# Antibody changes against a plant RNA helicase

A loop tyrosine, lying beside helices rich in valine and leucine, marks this site on an ATP-dependent RNA helicase from Mesangiospermae. The binder is an antibody Fv, with heavy (HC) and light (LC) chains each numbered sequentially.

Target: MDGIKDLDLENMDEFQVRSIPPLLDGKDVFRVVGTHYSENVGFLVPAVELLYEQCFTPSDGTGVVIICPTRKLASQAHTVAQNLLKYHTQTLGLVGGGATRMEEAGDLVKGVNLLVATPRRLLYHLQNTKGFIYKSLKAVAASFFLRDP

Starting design: VH: DVQLQESGPSLVKPSQTLSLTCSVTGDSITRGLWSWIRKFPGNRLEYMGYVDHKGDTFYNPSLKSRISITRDTSKNQYYLDLNSVTTEDTATYYCANYIDKYWGQGTLVTVSA VL: DIVLTQSPATLSVTPGNSVSLSCRASQSVQYLLHWYQQKSHESPRLLIKYASVLQSGIPSRFSGSGSGTDFTLSINSVETEDFGMYFCQQLKNDPFTFGGGTKLEIK

Structure prediction before any mutation:
């Protein structure tokens, strides 16, 4: 993971763009400019490895956020991440994938190490969910196109 | 720096139980997956099983009636017991971690009368 | 169990030439496949994780490609330290099975 910062904001609305900078404050961020689903394995694997190598536990909260512009893309990225984390101890969460805000908040409060999110729901939780832990945040990536190979 | 080291007998008689120890330094066995893998003569590798962070186990179905994997978290060690061995169990036995990223040195166990 | 078939069983090569090693899975393992090198009297060394991600410390002449059922390990400009056994392993489902190996030897 090179930590290169470059977010592809081409098809994001102004609200989505405003939600990303607060998460980037002082953090290393790797970029995904994905027009092919196979490129998403290329950043999800390093994200999972980062969380493992840095010994993330639920109490550390969110270490990596994957921002997807749509519910469908977020659900797809979440599925890939589930497969990668199947045998790991780090926790996975999804916001903006169809669950209620209350269900999502409950998960976030328990501690989510890898968070897949849509921009509006992520912003909602940053603003409104007490107990959402991201003090140890290491990386934020944007994904615009994910699919299982 | 994670290190794994196998220890145990190099010779076991048929029908006995093969017992090995993996000693781990540089990480806690309460995180991740901790595996046993063996390599037969002729370079065939077989995944035997693991113990996970909760102490739950998986055993390869080919071995499930004969294999037991246990751990002692206070010693940061985990163990392999393989019952009722035959000469076909002669192999180099490895312990390994994190879906086989870190491997021990391996220990050859010969099963013969 | 998911069966991994590696070919060729033995590959003879002159240092400086490039080679490709094949691993074929009996069912899709998506991208969940690792490549290892094992030299005589050593433990396996992880080269490539998740089909294409180069492990830290491994020379850039190694690369991996493929997904689903067909996977390739490529070595560009083989060096003398590269001779030995190469194994693939799937991580889709336990038991996490290995291929039968490819021996890379000097021509």
């Amino acid at each position: 993971m090179d930590g290169i910062k470059d977010l592809d904001l081409e098809n994001m609305d102004e609200f989505q763009v405003r939600s990303i900078p607060p998460l980037l404050d002082g953090k290393d961020v790797f970029r995904v400019v994905g027009t092919h689903y196979s490129e998403n394995v290329g950043f999800l694997v390093p994200a999972v490895e980062l969380l493992y190598e840095q010994c993330f536990t639920p109490s550390d909260g969110t270490g990596v956020v994957i921002i997807c512009p749509t519910r469908k893309l977020a659900s797809q990225a979440h599925t890939v991440a589930q497969n990668l984390l199947k045998y790991h101890t780090q926790t996975l969460g999804l916001v903006g994938g169809g669950a209620t805000r209350m269900e999502e908040a409950g998960d976030l409060v328990k501690g989510v190490n890898l968070l897949v999110a849509t921009p509006r729901r992520l912003l909602y939780h940053l603003q409104n969910t007490k107990g959402f832990i991201y003090k140890s945040l290491k990386a934020v990536a944007a994904s615009f196109f994910l699919r299982d190979p | 720096d994670v290190q794994l080291q196998e220890s145990g007998p190099s010779l076991v008689k048929p029908s006995q139980t093969l017992s090995l120890t993996c000693s781990v330094t540089g990480d806690s066995i309460t995180r991740g997956l901790w595996s046993w893998i063996r390599k037969f003569p002729g370079n065939r590798l077989e995944y035997m099983g693991y113990v996970d962070h909760k102490g739950d186990t998986f055993y390869n179905p080919s071995l499930k009636s004969r294999i037991s994997i246990t751990r002692d978290t206070s010693k940061n060690q985990y163990y392999l017991d393989l019952n009722s061995v035959t000469t076909e169990d002669t192999a180099t036995y490895y312990c390994a971690n994190y879906i086989d990223k870190y491997w021990g040195q391996g220990t050859l166990v010969t099963v013969s009368a | 169990d998911i069966v991994l078939t590696q070919s060729p069983a033995t590959l003879s090569v002159t240092p400086g030439n490039s080679v490709s090693l094949s691993c074929r899975a009996s069912q899709s393992v998506q991208y969940l496949l690792h490549w290892y090198q094992q030299k005589s009297h050593e433990s396996p060394r992880l080269l490539i994780k998740y089909a294409s991600v180069l492990q830290s410390g491994i020379p850039s002449r190694f690369s991996g490609s493929g997904s689903g059922t067909d996977f390739t390990l490529s070595i560009n400009s083989v060096e003398t330290e590269d001779f030995g056994m190469y194994f693939c392993q799937q991580l889709k489902n336990d038991p996490f099975t290995f291929g039968g190996g490819t021996k890379l030897e000097i021509k």

All structures here are computed, so every effect on binding is a prediction, not a measurement. Each variant is compared with the reference, the best design so far.

## HC Asn98 and LC Val50

I'd call HC tyrosine 98 to asparagine with LC tyrosine 50 to valine a predicted loser for binding. HC Asn98 trades a glancing contact with target His88 for packing against target Tyr52. LC Val50 keeps target Val45 and gains Val41 but loses Leu84, perhaps because it lacks the ring's reach.

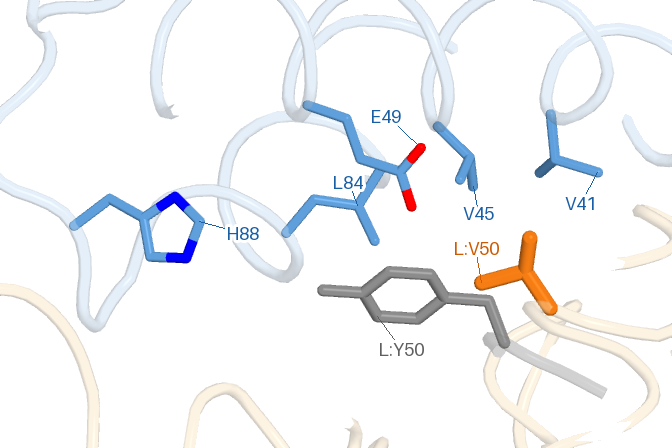
LC tyrosine 50 to valine, with the old side chain gray, the new one orange, and target residues including Val41, Val45 and Leu84 blue. The close-ups each come from a single predicted structure, whose polar contacts are dashed; the description keeps to bonds found in a majority of the models.

## HC Glu97 and LC Leu96

Given HC asparagine 97 to glutamate and LC phenylalanine 96 to leucine, the binder will likely bind far worse. The original residues only graze target Tyr52 and Tyr87, respectively, and the variant has no reliable pose. Such light contacts do not explain the loss.

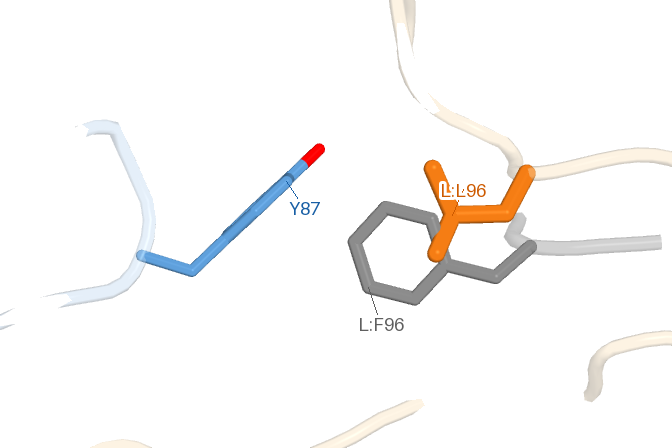
LC phenylalanine 96 to leucine, beside target Tyr87.

## HC Tyr33

If HC leucine 33 to tyrosine is applied, predicted binding falls sharply. HC Leu33 rests against target Tyr87, whereas the variant cannot be placed with confidence. The larger ring may crowd a space that suits leucine.

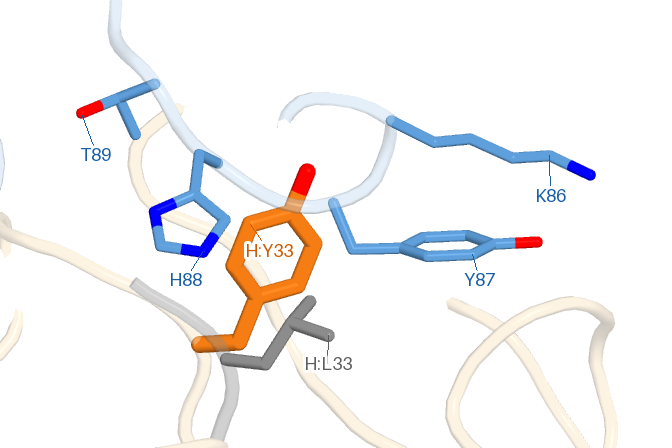
HC leucine 33 to tyrosine, near target Lys86, Tyr87, His88 and Thr89.

## HC Asp98 and LC Val50

With HC tyrosine 98 to aspartate and LC tyrosine 50 to valine, the binder likely ranks far below the reference. There, HC Tyr98 brushes target His88 and LC Tyr50 covers target Val45 and Leu84; the variant's pose is uncertain. It differs from the first variant only by aspartate in place of asparagine, suggesting that negative charge is unwelcome, perhaps because of target Glu53.

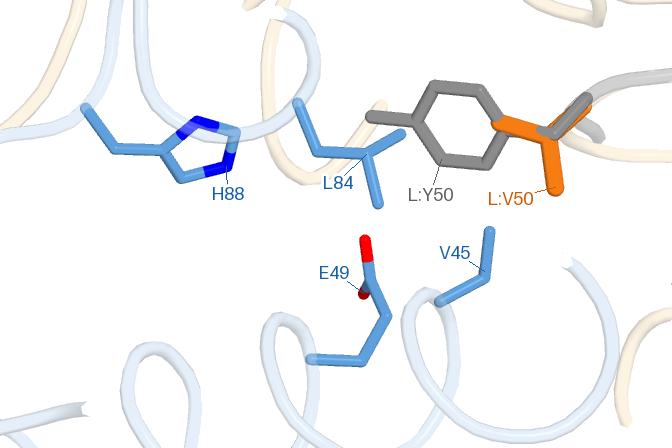
LC tyrosine 50 to valine, overlaid on the reference pose near target Val45 and Leu84.

## LC Phe31 and LC His96

I'd call LC tyrosine 31 to phenylalanine with LC phenylalanine 96 to histidine a predicted winner. LC Phe31 gives up a hydrogen bond to the target Val80 backbone but keeps packing against Val41 and Val80, adding Tyr37 and Asn83. LC His96 settles against target Tyr87, which phenylalanine only skims. Broader packing at either position could be responsible, and both changes enter the reference.

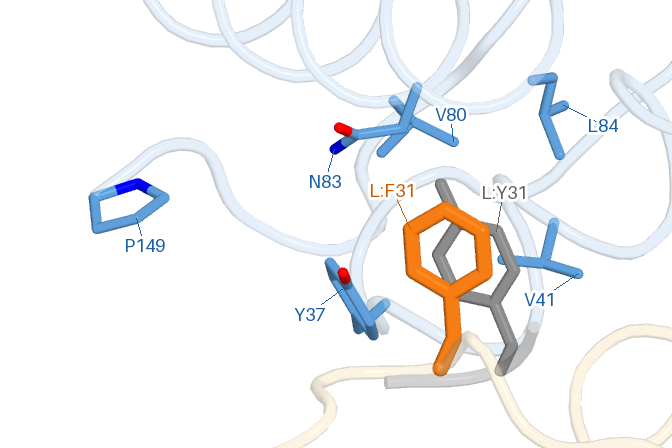
LC tyrosine 31 to phenylalanine, among target Tyr37, Val41, Val80 and Asn83.

## HC Thr31 and LC Glu94

Given HC arginine 31 to threonine and LC aspartate 94 to glutamate, the binder will likely bind much worse. HC Arg31 lies along target Tyr52 and hydrogen-bonds to its backbone, while LC Asp94 hardly meets target Tyr87. No dependable pose emerges, possibly because threonine is too short to replace arginine.

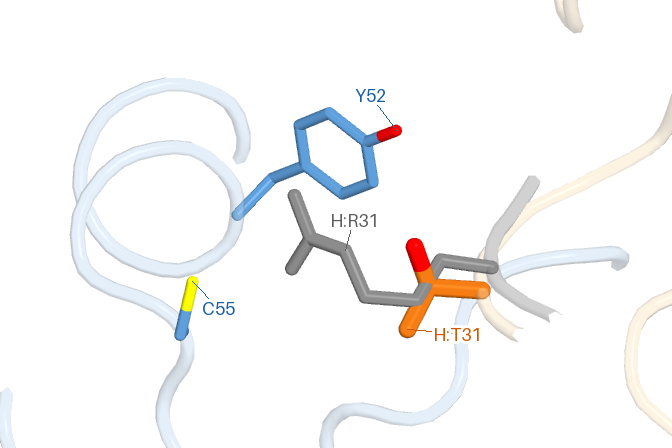
HC arginine 31 to threonine, near target Tyr52 and Cys55.

## HC Met31 and HC Tyr32

If HC arginine 31 to methionine and HC glycine 32 to tyrosine are applied, binding is expected to drop. HC Met31 loses arginine's hold on target Tyr52 and finds no lasting partner. The pose shifts: target Tyr52 meets HC Tyr32, parts from HC Tyr98, and hydrogen-bonds to HC Asp100 instead of HC Asp27. The new contacts apparently fail to compensate.

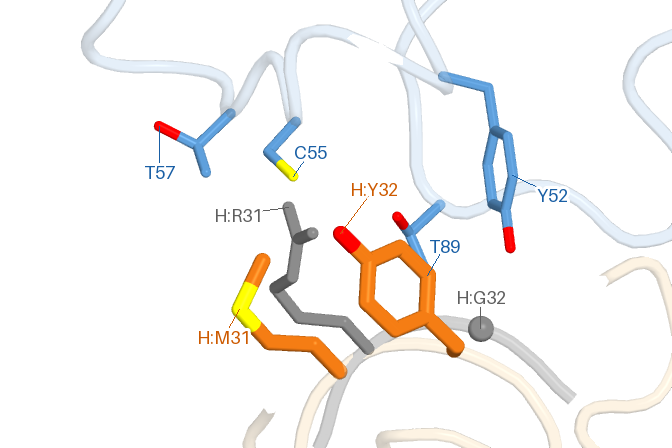
HC arginine 31 to methionine and glycine 32 to tyrosine near target Tyr52 and Cys55, with the old binder overlaid on the new pose.

## HC Arg98

With HC tyrosine 98 to arginine, the binder likely ranks alongside the reference. Arginine keeps contact with target Tyr52, loses His88 and forms a salt bridge with Glu53, while LC His96 loses its packing against target Tyr87. Gains and losses seem to cancel, and the change is not kept.

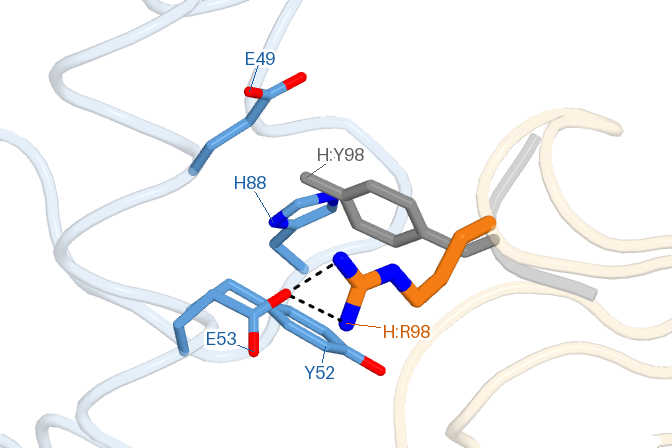
HC tyrosine 98 to arginine, near target Tyr52, Glu53 and His88.

## HC Leu31 and LC Tyr31

I'd call HC arginine 31 to leucine with LC phenylalanine 31 to tyrosine a predicted loser by a wide margin. The variant lacks a trustworthy pose. Leucine's side chain cannot make arginine's hydrogen bond to target Tyr52, and the LC ring brings a hydroxyl back toward target Val41 and Val80. Either may contribute.

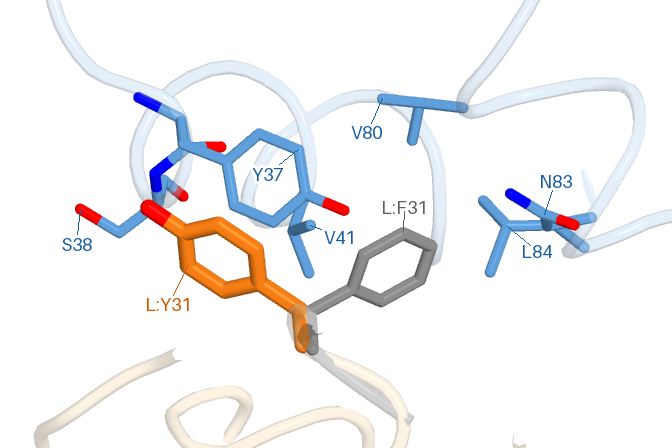
LC phenylalanine 31 to tyrosine, overlaid on the reference pose near target Tyr37, Val41 and Val80.

## LC Thr53 and LC Asp96

Given LC valine 53 to threonine and LC histidine 96 to aspartate, the binder will likely bind far worse. The reference residues sit against target Val45 and Tyr87, respectively; the variant's placement is unresolved. A hydroxyl and a carboxylate may be costly to bury against these largely nonpolar partners.

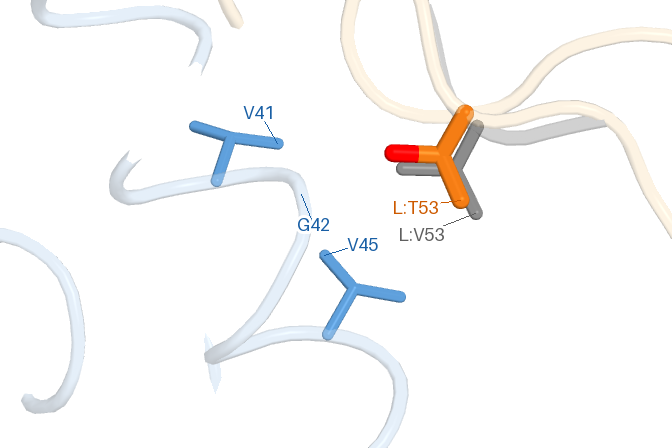
LC valine 53 to threonine, overlaid on the reference pose near target Val41, Gly42 and Val45.

## HC Phe53 and LC Tyr52

If HC histidine 53 to phenylalanine and LC serine 52 to tyrosine are applied, predicted binding goes up. HC Phe53 keeps target Tyr87 and Thr89 and adds His88. LC Tyr52 spreads over target Tyr37, Ser38 and Val41, where serine makes little contact. Elsewhere, HC Asp100 replaces HC Tyr98 against target Tyr52. Either new ring may help by burying more surface, and both carry forward.

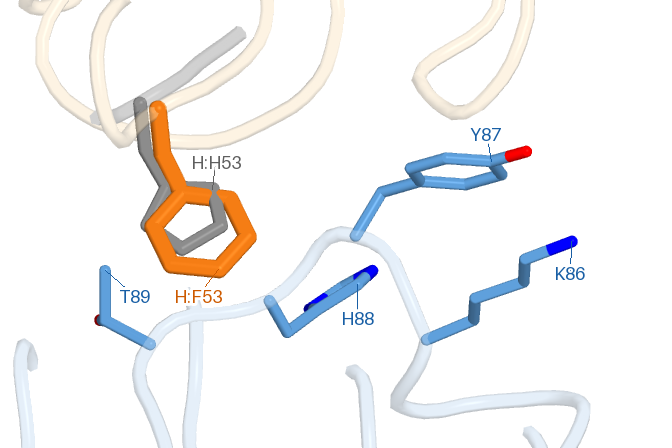
HC histidine 53 to phenylalanine, beside target Tyr87, His88 and Thr89.

## HC Asn32

With HC glycine 32 to asparagine, the binder likely ranks above the reference. Glycine only grazes target Tyr52 and Tyr87. Asparagine packs against target Tyr52 and hydrogen-bonds to it, taking over from HC Asp100. A compact, neutral amide seems to suit this spot, and it joins the reference.

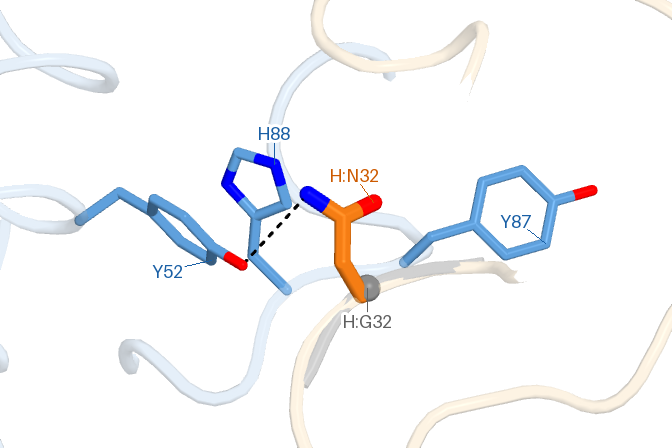
HC glycine 32 to asparagine, near target Tyr52, Tyr87 and His88.

## HC Arg53 and LC Phe50

I'd call HC phenylalanine 53 to arginine with LC tyrosine 50 to phenylalanine a predicted loser. HC Arg53 keeps target Thr89 but swaps packing against Tyr87 for a hydrogen bond to its backbone. LC Phe50 retains target Leu84. HC Asp27 and Asn32 both loosen their hold on target Tyr52, so the cost may lie partly away from the changes.

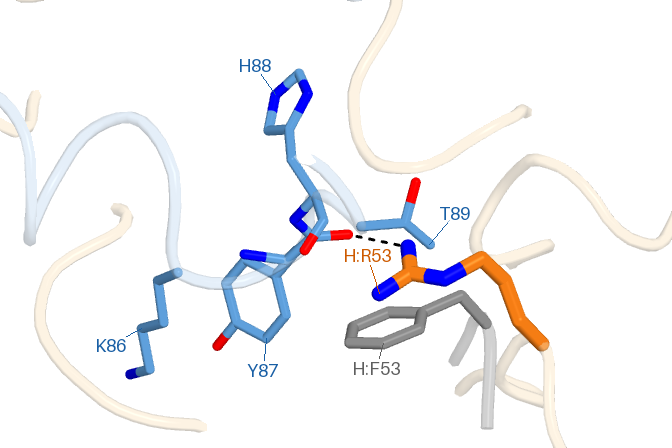
HC phenylalanine 53 to arginine, beside target Tyr87 and Thr89.

## HC Leu27 and HC Asp53

Given HC aspartate 27 to leucine and HC phenylalanine 53 to aspartate, the binder will likely bind much worse. HC Leu27 loses the hydrogen bond and most contact with target Tyr52. HC Asp53 leaves target Tyr87 and scarcely reaches Thr89. Weakening the hold on both tyrosines probably outweighs new contacts elsewhere along target Lys86, Tyr87 and His88.

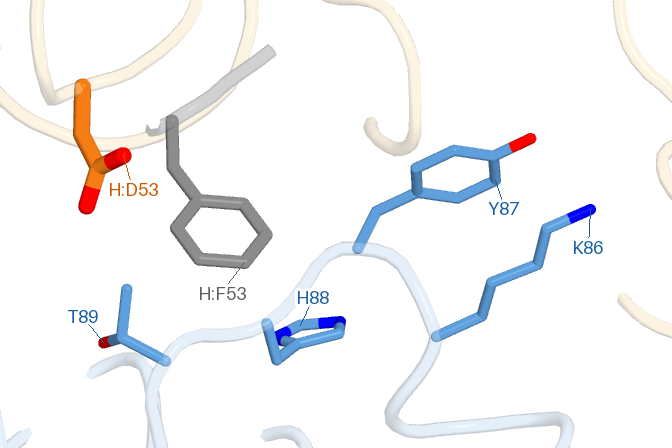
HC phenylalanine 53 to aspartate, near target Tyr87 and Thr89.

## HC Tyr53 and LC Tyr31

If HC phenylalanine 53 to tyrosine and LC phenylalanine 31 to tyrosine are applied, predicted binding goes down. HC Tyr53 retains target Tyr87 and Thr89. LC Tyr31 hydrogen-bonds to target Asn83 but stops packing against it and Leu84. HC Asn32 also loses its hydrogen bond to target Tyr52, and HC Ile99 its packing against target Tyr87. Either added hydroxyl may disturb the fit.

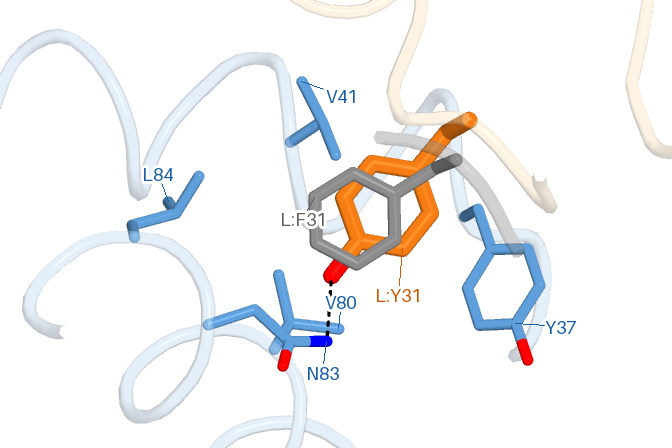
LC phenylalanine 31 to tyrosine, among target Tyr37, Val41, Val80, Asn83 and Leu84.

## The resulting design

The best design combines HC Asn32 and Phe53 with LC Phe31, Tyr52 and His96. It is predicted to bind far better than the start, with a confidently modeled interface.

Final design: VH: DVQLQESGPSLVKPSQTLSLTCSVTGDSITRNLWSWIRKFPGNRLEYMGYVDFKGDTFYNPSLKSRISITRDTSKNQYYLDLNSVTTEDTATYYCANYIDKYWGQGTLVTVSA VL: DIVLTQSPATLSVTPGNSVSLSCRASQSVQFLLHWYQQKSHESPRLLIKYAYVLQSGIPSRFSGSGSGTDFTLSINSVETEDFGMYFCQQLKNDPHTFGGGTKLEIK

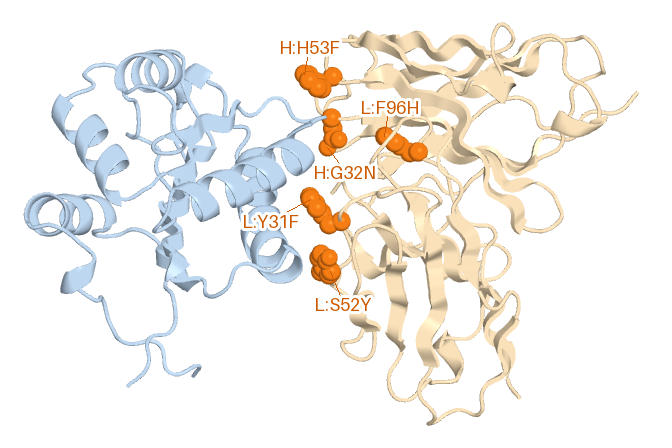
The final complex, with the target pale blue, the binder pale orange and side chains that differ from the start as orange spheres.

## What this target wants

The predictions favor a binder that holds both target Tyr52 and Tyr87. Target Tyr52 suits side chains that pack and hydrogen-bond together: HC Asp27, Arg31 and Asn32, the last being the only gain shown in isolation. Target Tyr87 suits close packing from HC Leu33, Phe53 and Ile99, with LC His96 adding a hydrogen bond.

Along the target helices, the favored designs cover Tyr37, Val41, Val45, Val80 and Leu84 with aromatic or nonpolar side chains: LC Phe31, Tyr50, Tyr52 and Val53. LC Lys49 supplies a positive partner for target Glu49.

The predictions disfavor tyrosine at HC 33 and aspartate at HC 98, and a salt bridge from HC 98 brings no net gain. On the weaker evidence of paired changes, they also disfavor replacing HC Arg31, shrinking LC Tyr50, restoring the hydroxyl at LC 31, and placing a charge at HC 53 or an acid at LC 96.